# Shaping a minibinder against a bacterial GNAT acetyltransferase

The starting design was a helical minibinder of 63 residues, and it had no well-defined position on its target, a bacterial GNAT family N-acetyltransferase. Every structure and every effect on binding described here came from computational prediction, and none was measured.

Target sequence: MKAQPIHTIRLILIPFTLEITKTLMAGDTSILQQLGLQLTPYWPDQEAIDTFPKIIHNLEKVPEPNGFESYMVVHRHSMTVIGDAGFKGLPNTEGEVDLGYAIITQAQKNGYGLEVAQGLVNWAFQQTNVKAVTARCLLANVASARVLERLGMQQVSSDAELIRWKLPKPVTQATIK

Starting design: MTKEEYKEKLFDLFEEAAGKYYDGYISPEELAKELIEAVEEIISDEEEYEEYLKYVEEFMENL

Modelled complex:
């Protein structure tokens, strides 16, 4: 299976590749223009740069992106990257996929976090081996917790630093697709 | 109006409606109505009109 862009009403989620991610990590943003994207001074931000090694690691495990990796979050109208989002790999033995996203500070408070997370969940529940989406957020990160709550996720555990969340796939929707 | 100008207006309307929905101010039904009305008001080319309506319908089906 080859990763495809995921569309929401305002966003395009464009899969990272090894080439894109390694080029960006080396500080060369001209690859974004080759993809038809507009440059801004706001992305890649430090959060994105810190995430690139993890994205590369996950992409190195597969011959090409399969959809269960990371995406650039592109604002459709401006064609600018406003964040990154995606999964931490293929479903585990329980059929769970671990969701993450980050929106740049300049784009926050527009509902983009919930919109991208919803788009990823909808995509994930269309996949044969996915039974649930999980997520984690820092205890102190109230904004992320609100997004996960509004997504319909339930807290399933916590430790000293993190809250863990789970959204089971709806049974009736799973049998239709 | 140029293609770029009405696309800009269309996506401004989409931005406003989606923002209200994801902030919890309007229902999914109200969102669908606002998105469809935006396409009907802004898009005059028949082929583009059908493409945007299909896009909105597919989004709403997965909501």
């Amino acid at each position: 299976m080859k990763a495809q862009p995921i569309h929401t009403i305002r966003l395009i989620l464009i899969p990272f590749t090894l080439e894109i991610t390694k080029t960006l990590m080396a500080g060369d943003t001209s690859i974004l223009q080759q993809l038809g994207l507009q440059l801004t001074p706001y992305w890649p931000d430090q959060e994105a740069i810190d995430t690139f090694p993890k994205i590369i690691h996950n992409l190195e495990k597969v011959p090409e992106p399969n959809g269960f990796e990371s995406y650039m979050v592109v604002h459709r109208h401006s064609m600018t990257v406003i964040g990154d989002a995606g999964f931490k790999g293929l479903p585990n033995t329980e059929g769970e996929v671990d969701l993450g996203y980050a929106i740049i500070t300049q784009a926050q408070k527009n509902g983009y976090g919930l919109e991208v997370a919803q788009g990823l969940v909808n995509w994930a529940f269309q996949q044969t081996n996915v039974k649930a989406v999980t997520a984690r957020c820092l205890l102190a990160n109230v904004a992320s917790a609100r997004v996960l709550e509004r997504l319909g996720m339930q807290q399933v555990s916590s430790d000293a630093e993190l809250i863990r969340w789970k959204l089971p796939k709806p049974v009736t929707q799973a049998t239709i697709k | 109006m140029t293609k770029e100008e009405y696309k800009e207006k269309l996506f401004d309307l989409f931005e406003e409606a989606a923002g209200k929905y994801y902030d919890g101010y309007i229902s999914p039904e109200e969102l669908a109505k606002e998105l469809i009305e935006a396409v009907e008001e802004i898009i005059s080319d028949e082929e583009e009109y059908e493409e945007y309506l299909k896009y909105v319908e597919e989004f709403m089906e997965n909501l």

Mutations always refer to the binder. Each mutant was made from the best design so far and compared with it.

## 1. E15S/Y22H/F59L

E15S/Y22H/F59L was predicted to bind worse than the starting design and was set aside. It removed a negative charge from the first helix and made aromatic positions in the first and third helices smaller. Neither design settled on the target, so no contacts could explain the difference.

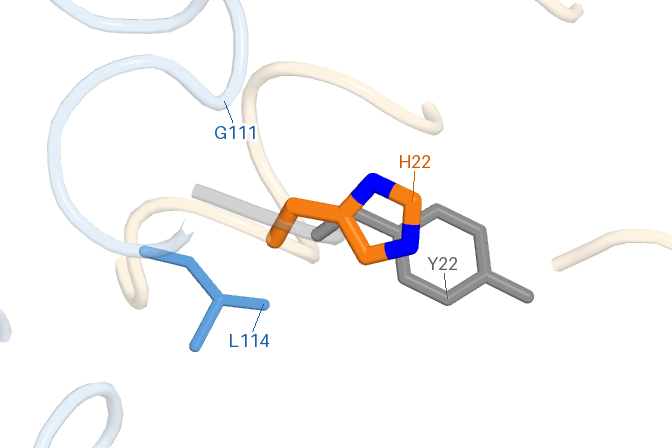
Y22H near target G111 and L114, with the old binder laid onto the new pose, the old side chain in gray, the new one in orange and target residues in blue. Here and below, any dashes link polar atoms that lie close in one sampled model; the text counts only contacts that most of the models share.

## 2. F14W/G19Y

With F14W/G19Y, predicted affinity increased, and this mutant became the best design so far. The binder now took up a defined position, with W14 against target I9 and Y19 against target N110, both in loops of the target.

Both mutations added aromatic surface to the first helix. Tryptophan offers a broader face than phenylalanine to an aliphatic side chain, and tyrosine can lie against an amide where glycine has nothing to offer. This extra surface probably helped seat the helix, although the share of each mutation was unknown.

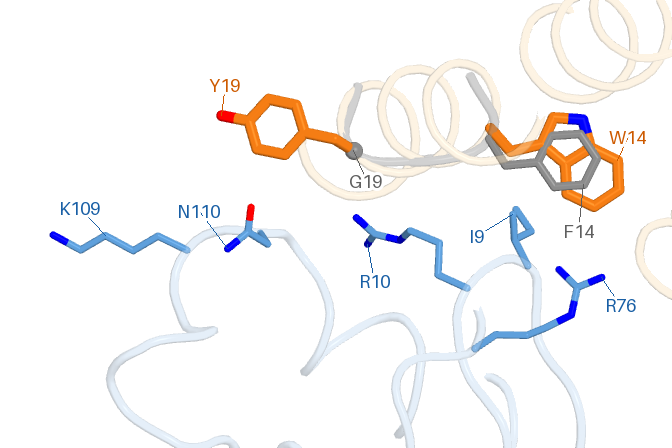
G19Y and F14W with target I9, R10, R76, K109 and N110.

## 3. F11L/E15D/Y55E

F11L/E15D/Y55E was computed to be favorable and was carried forward. L11 lay against target R76 and H77, as the phenylalanine had. D15 stayed against target R10 and kept the hydrogen bond to target H75, but it lost the glutamate's salt bridge to R10 and exchanged a hydrogen bond to target Y112 for one to H77. Binder D12 also came to touch H77.

In the third helix, Y55 had rested on target H7 and R76 and hydrogen-bonded to the backbone of target T8. E55 replaced these contacts with a salt bridge to R76. A carboxylate suits this arginine-bearing patch, but the gain could not be assigned to any single mutation.

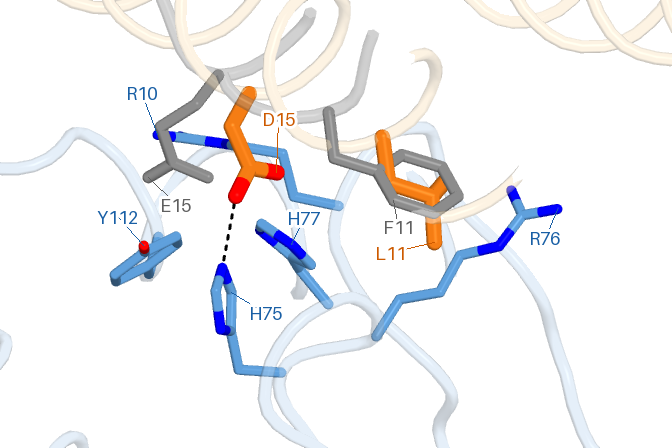
E15D and F11L with target R10, H75, R76, H77 and Y112.

## 4. E8M/L35G

E8M/L35G was a far poorer predicted binder and was dropped. Binder E8 had touched target H77, and L35, in the second helix, had packed against target I9. The mutant no longer had a reliable placement. Glycine removes the leucine's nonpolar surface and tends to destabilize helices, making L35G a plausible cause, though it was not tested apart from E8M.

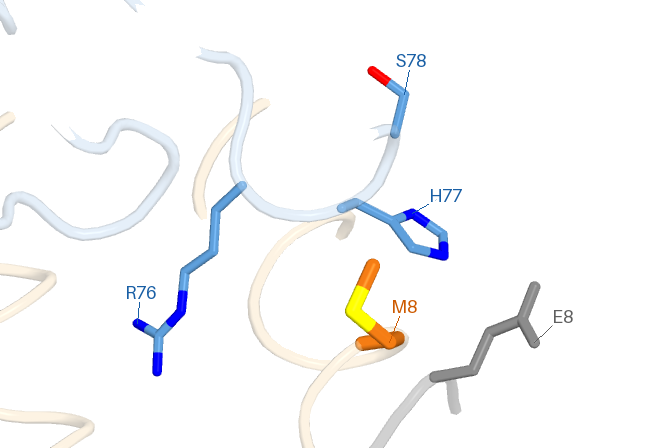
E8M near target R76, H77 and S78, with the mutant laid onto the earlier design's pose.

## 5. L11E/Y22Q/L63I

Predicted affinity decreased sharply with L11E/Y22Q/L63I, which lost its defined position and was not kept. Binder Y22 had covered target G111, L114 and E115, hydrogen-bonded to target Q118, and reached target R150 with a backbone hydrogen bond. Glutamine can make hydrogen bonds but lacks the flat ring that filled this site.

L11E also put a charge where leucine had packed on target R76 and H77. The terminal L63 had only grazed target Q118, so the other two mutations were the likelier causes.

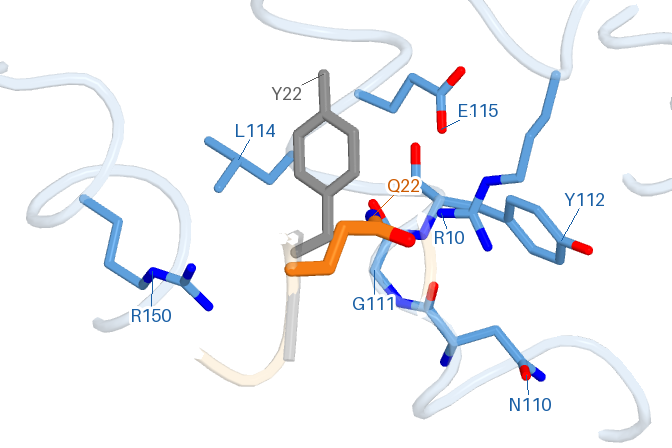
Y22Q near target G111, L114, E115 and R150, with the mutant laid onto the earlier design's pose.

## 6. E8I/E55M/F59R

E8I/E55M/F59R was computed to be strongly unfavorable and was discarded. No dependable pose remained. Methionine could not preserve the salt bridge from E55 to target R76, and arginine put a positive charge where F59 had packed against target T8 and I9. Together they probably undid the third helix's hold on this basic surface, while replacing E8 beside target H77 may have added to the loss.

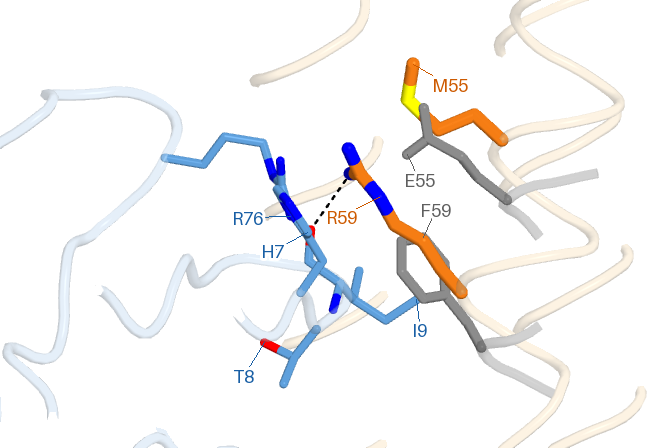
F59R and E55M with target H7, T8, I9 and R76.

## 7. Y22V/E55D

Y22V/E55D was predicted to bind much worse, and the best design so far stood. The mutant could not be placed with confidence. Valine is hydrophobic, but it is too short to cover target G111, L114 and E115 as tyrosine had, and it has no hydroxyl for target Q118. Aspartate kept the charge at position 55 but may have fallen short of target R76. Either shortening could have been responsible.

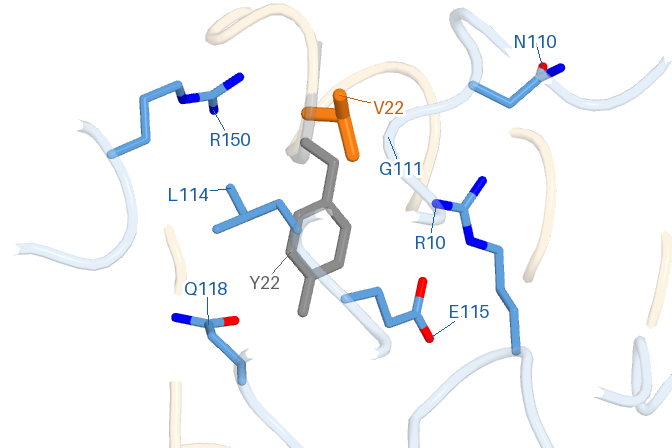
Y22V near target G111, L114, E115 and Q118, with the mutant laid onto the earlier design's pose.

## 8. Y6R/E8K/A18G

Y6R/E8K/A18G was a better predicted binder and became the best design so far. Position 6 made no lasting contact with the target before or after. At position 8, packing on target H77 gave way to a hydrogen bond from the binder's backbone to that histidine. A18 had packed on target I9 and R10, whereas G18 only brushed them.

Binder D15 also lost its hydrogen bond to H77, and binder N62 lost its packing on target N122. Removing the methyl group at position 18 may have let the helix settle differently, but the contacts did not clearly explain the gain.

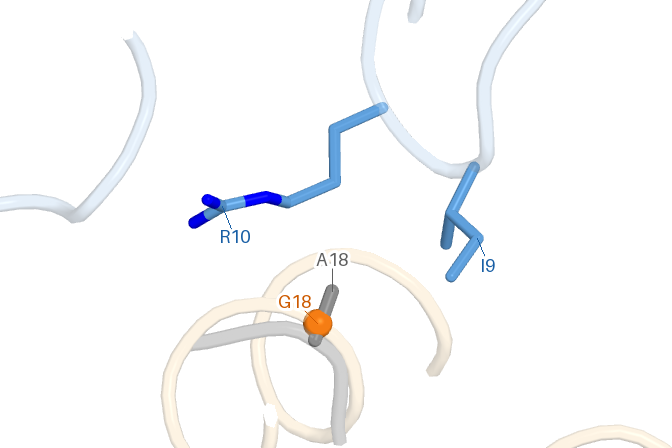
A18G with target I9 and R10.

## 9. L11D/Y22N/N62T

With L11D/Y22N/N62T, predicted affinity fell steeply, and the mutant was rejected. Short polar side chains replaced both the leucine on target R76 and H77 and the tyrosine on target G111, L114 and E115, and the defined pose disappeared. N62T altered a residue whose backbone had hydrogen-bonded to target N122.

As in mutant 5, an acid at position 11 did not rescue the design despite the nearby arginine. Since position 22 changed both times, the two effects could not be separated.

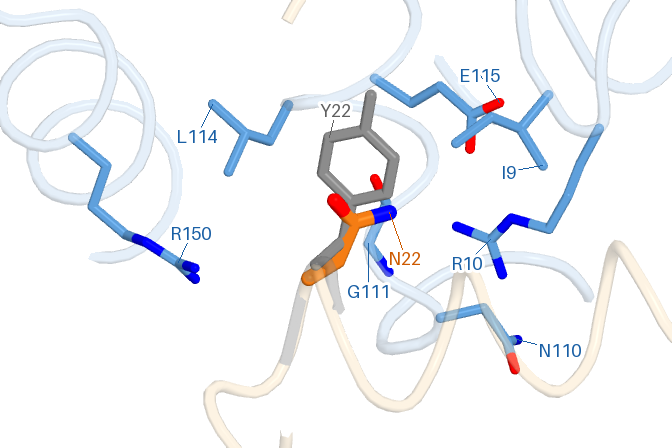
Y22N near target G111, L114, E115 and R150, with the mutant laid onto the earlier design's pose.

## 10. L35F

L35F alone was computed to be highly unfavorable, so leucine stayed. L35 had packed against target I9, and with phenylalanine the binder had no settled position. The larger, rigid ring probably crowded either I9 or the binder's own core. Together with the glycine in mutant 4, this suggested that the position needed a hydrophobic side chain of about leucine's size.

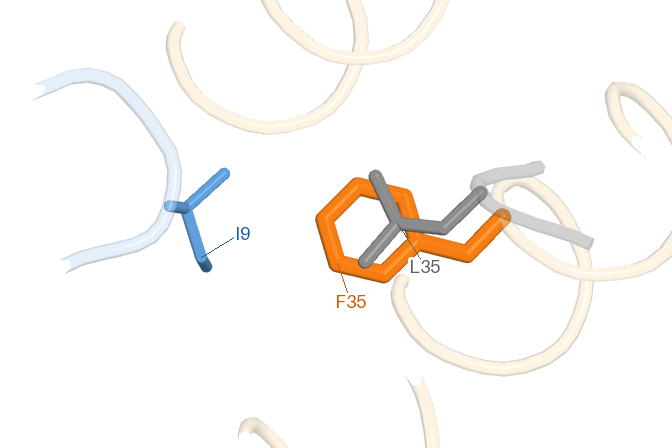
L35F with target I9.

## 11. K8E

Reverting with K8E left predicted affinity essentially unchanged, and K8 was retained. Glutamate kept the backbone hydrogen bond to target H77 and added one from its side chain, while binder D15 regained its own bond to H77. These additions brought no computed benefit. Indifference to the charge reversal suggested that the gain in mutant 8 had come mainly from Y6R, A18G or both.

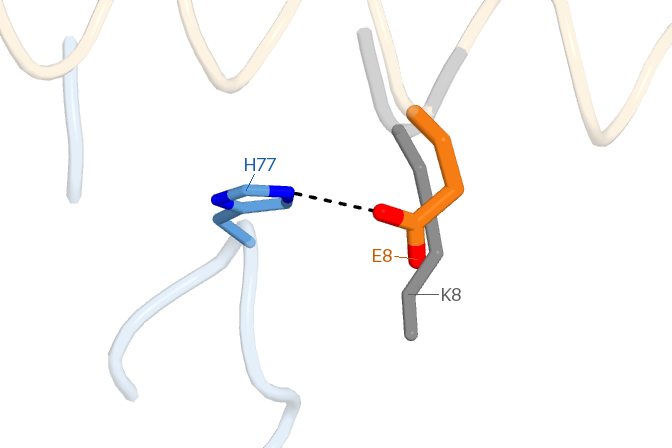
K8E with target H77.

## 12. Y21L/L63I

Y21L/L63I was predicted to bind far worse and was not carried forward. Binder Y21 had only skimmed target R150, and L63 had no persistent target contact, yet the mutant lost its defined placement. The contacts did not account for so large an effect. Y21 may have supported the binder's fold beside Y22, but L63I, also present in mutant 5, could not be ruled out.

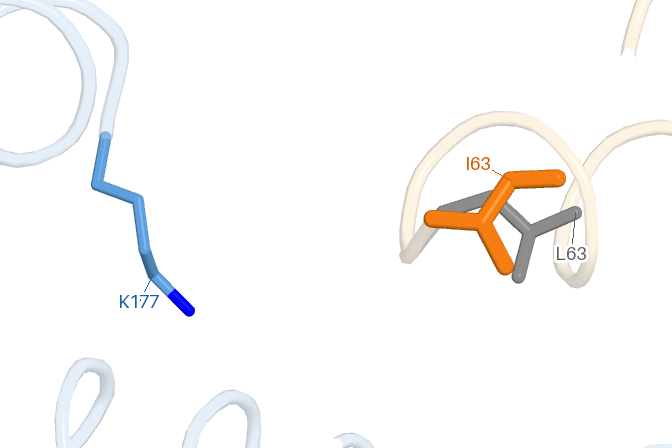
L63I with target K177.

## 13. K8Y/L63R

K8Y/L63R was computed to be about neutral, leaving the best design so far in place. Y8 kept the backbone hydrogen bond to target H77 and laid its ring against the histidine. R63 lightly touched target Q118 and N122, and binder N62 packed on N122 again.

Lysine, glutamate and tyrosine had now given similar results at position 8, which fitted a contact made chiefly through the backbone.

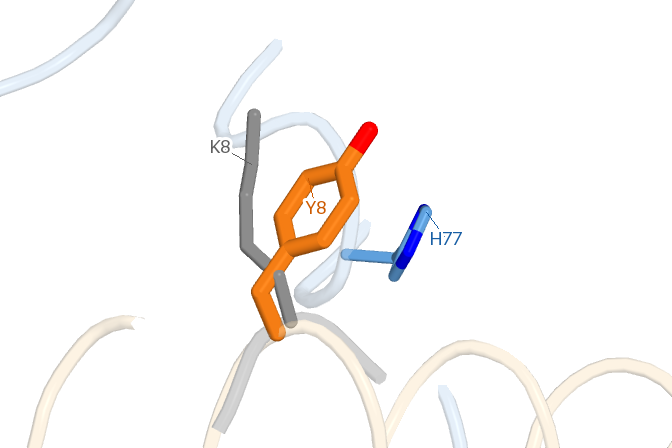
K8Y with target H77.

## 14. Y25E

Predicted affinity increased with Y25E, and the mutation was adopted. Position 25 lay in the loop after the binder's first helix, and neither residue made a steady target contact. The only contact gained was elsewhere, between binder N62 and target N122, and it had also appeared in mutant 13 without a net benefit. Glutamate might have suited the loop better or complemented the basic site from a distance, but the contacts left the improvement unexplained.

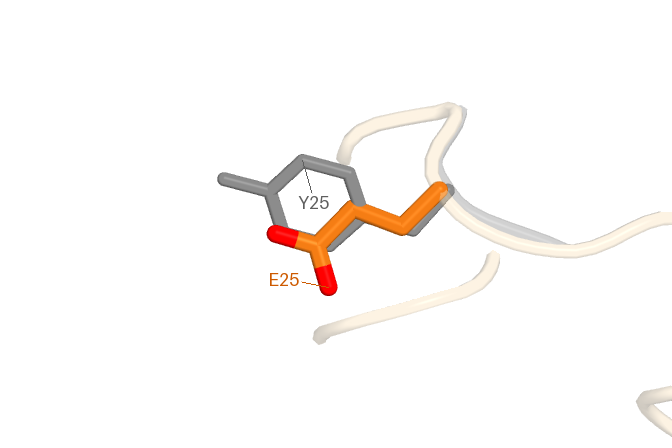
Y25E, with no target residue close enough to be drawn.

## 15. G18F/Y19A/D23S

G18F/Y19A/D23S was a much poorer predicted binder and was abandoned. G18 had sat just within reach of target R10, where a phenyl ring may have found no room. Alanine removed the ring that Y19 had laid against target N110, while D23 had no regular contact to lose. Crowding at position 18, lost packing at 19, or both could explain why the binder no longer docked reliably.

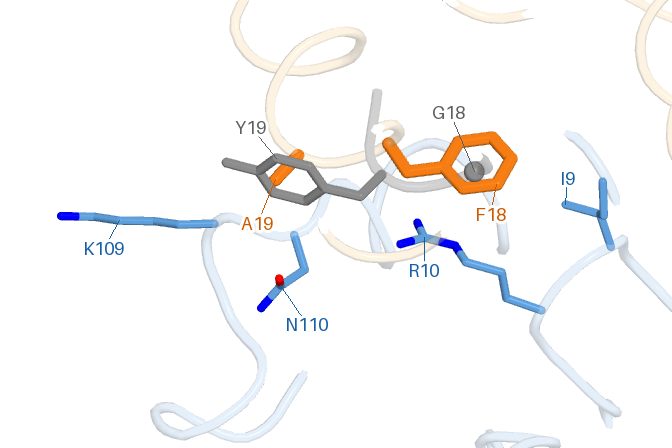
G18F and Y19A with target I9, R10, K109 and N110.

## 16. K7R/D23Q

K7R/D23Q made no clear difference to predicted affinity and was not kept. Neither original residue had consistently touched the target. Q23 gained a hydrogen bond to the backbone of target K109, while R7 brought its positive charge close to target R76. The attraction and repulsion may have cancelled, or both may have mattered little at the rim of the interface.

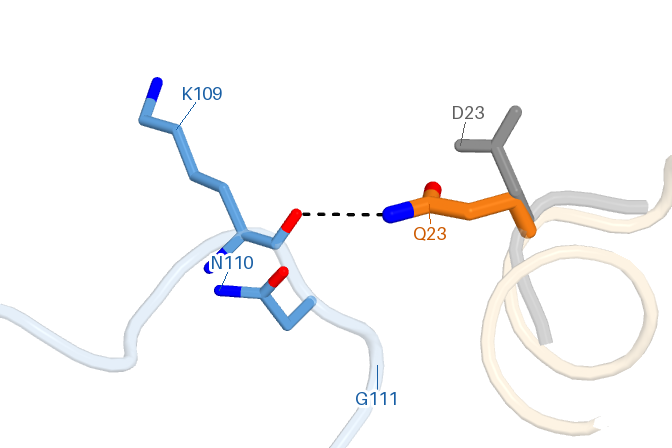
D23Q with target K109, N110 and G111.

## 17. D15K/Y19A

D15K/Y19A was computed to be very unfavorable, and the best design so far was unchanged. D15 had packed against target R10 and H75 and hydrogen-bonded to H75. Lysine put a long, positive side chain beside that arginine, and Y19A again removed the packing on target N110. The defined pose was lost, plausibly through either mutation or both.

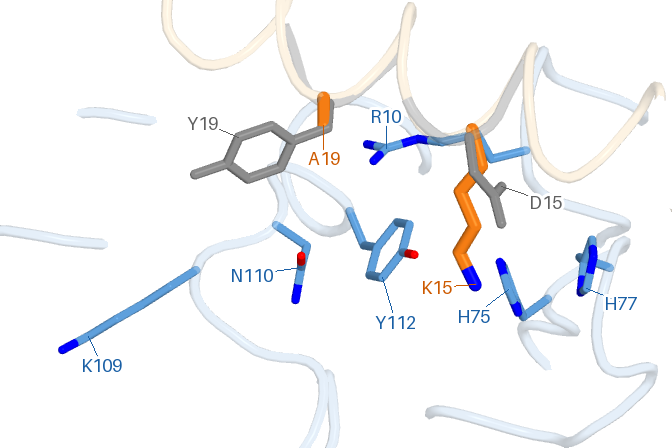
D15K and Y19A near target R10, H75, H77 and N110, with the mutant laid onto the earlier design's pose.

## The final design and what the target wants

The best design overall was mutant 14, carrying Y6R/E8K/F11L/F14W/E15D/A18G/G19Y/Y25E/Y55E. It was predicted to bind far better than the starting design, with a confidently modelled interface.

Final design: MTKEERKKKLLDLWDEAGYKYYDGEISPEELAKELIEAVEEIISDEEEYEEYLKEVEEFMENL

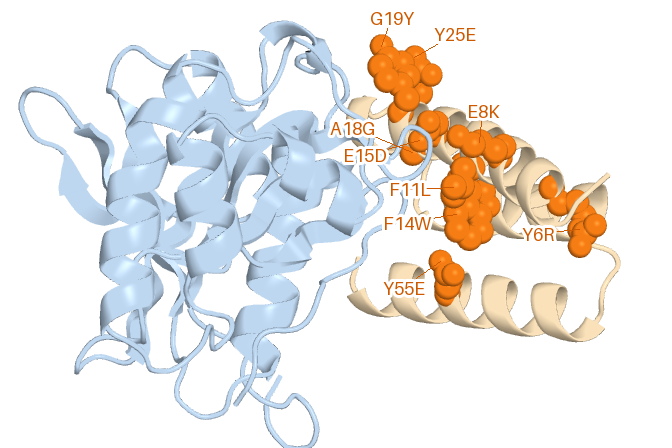
The whole final complex, with the target in pale blue, the binder in pale orange and side chains that differ from the start as orange spheres.

The predictions favored a close-fitting hydrophobic cluster around target I9, formed by binder L31, L35 and F59. The clearest evidence was for leucine at position 35. W14 arrived with the first defined pose, though it was not a steady contact in the final model.

On the basic patch of target R10, H75, R76 and H77, they favored short, acidic D15, nonpolar L11, and E55 reaching R76. Along the first helix, they favored glycine at 18 and aromatic rings at 19, against target N110, and at 22, across target G111, L114 and E115 with a hydrogen bond to Q118. Most of these preferences were inferred from combined mutations. At the edges, binder N62 rested on target N122, position 8 accepted lysine, glutamate or tyrosine, and glutamate was preferred to tyrosine at 25 without any direct contact.

The predictions argued against shrinking the tyrosines at 19, 21 and 22, adding bulk at 18 or 35, removing the side chain at 35, placing acids at 11, shortening or neutralizing E55, and introducing positive charge at 15 or 59. Extra contacts at the rim brought no clear computed gain.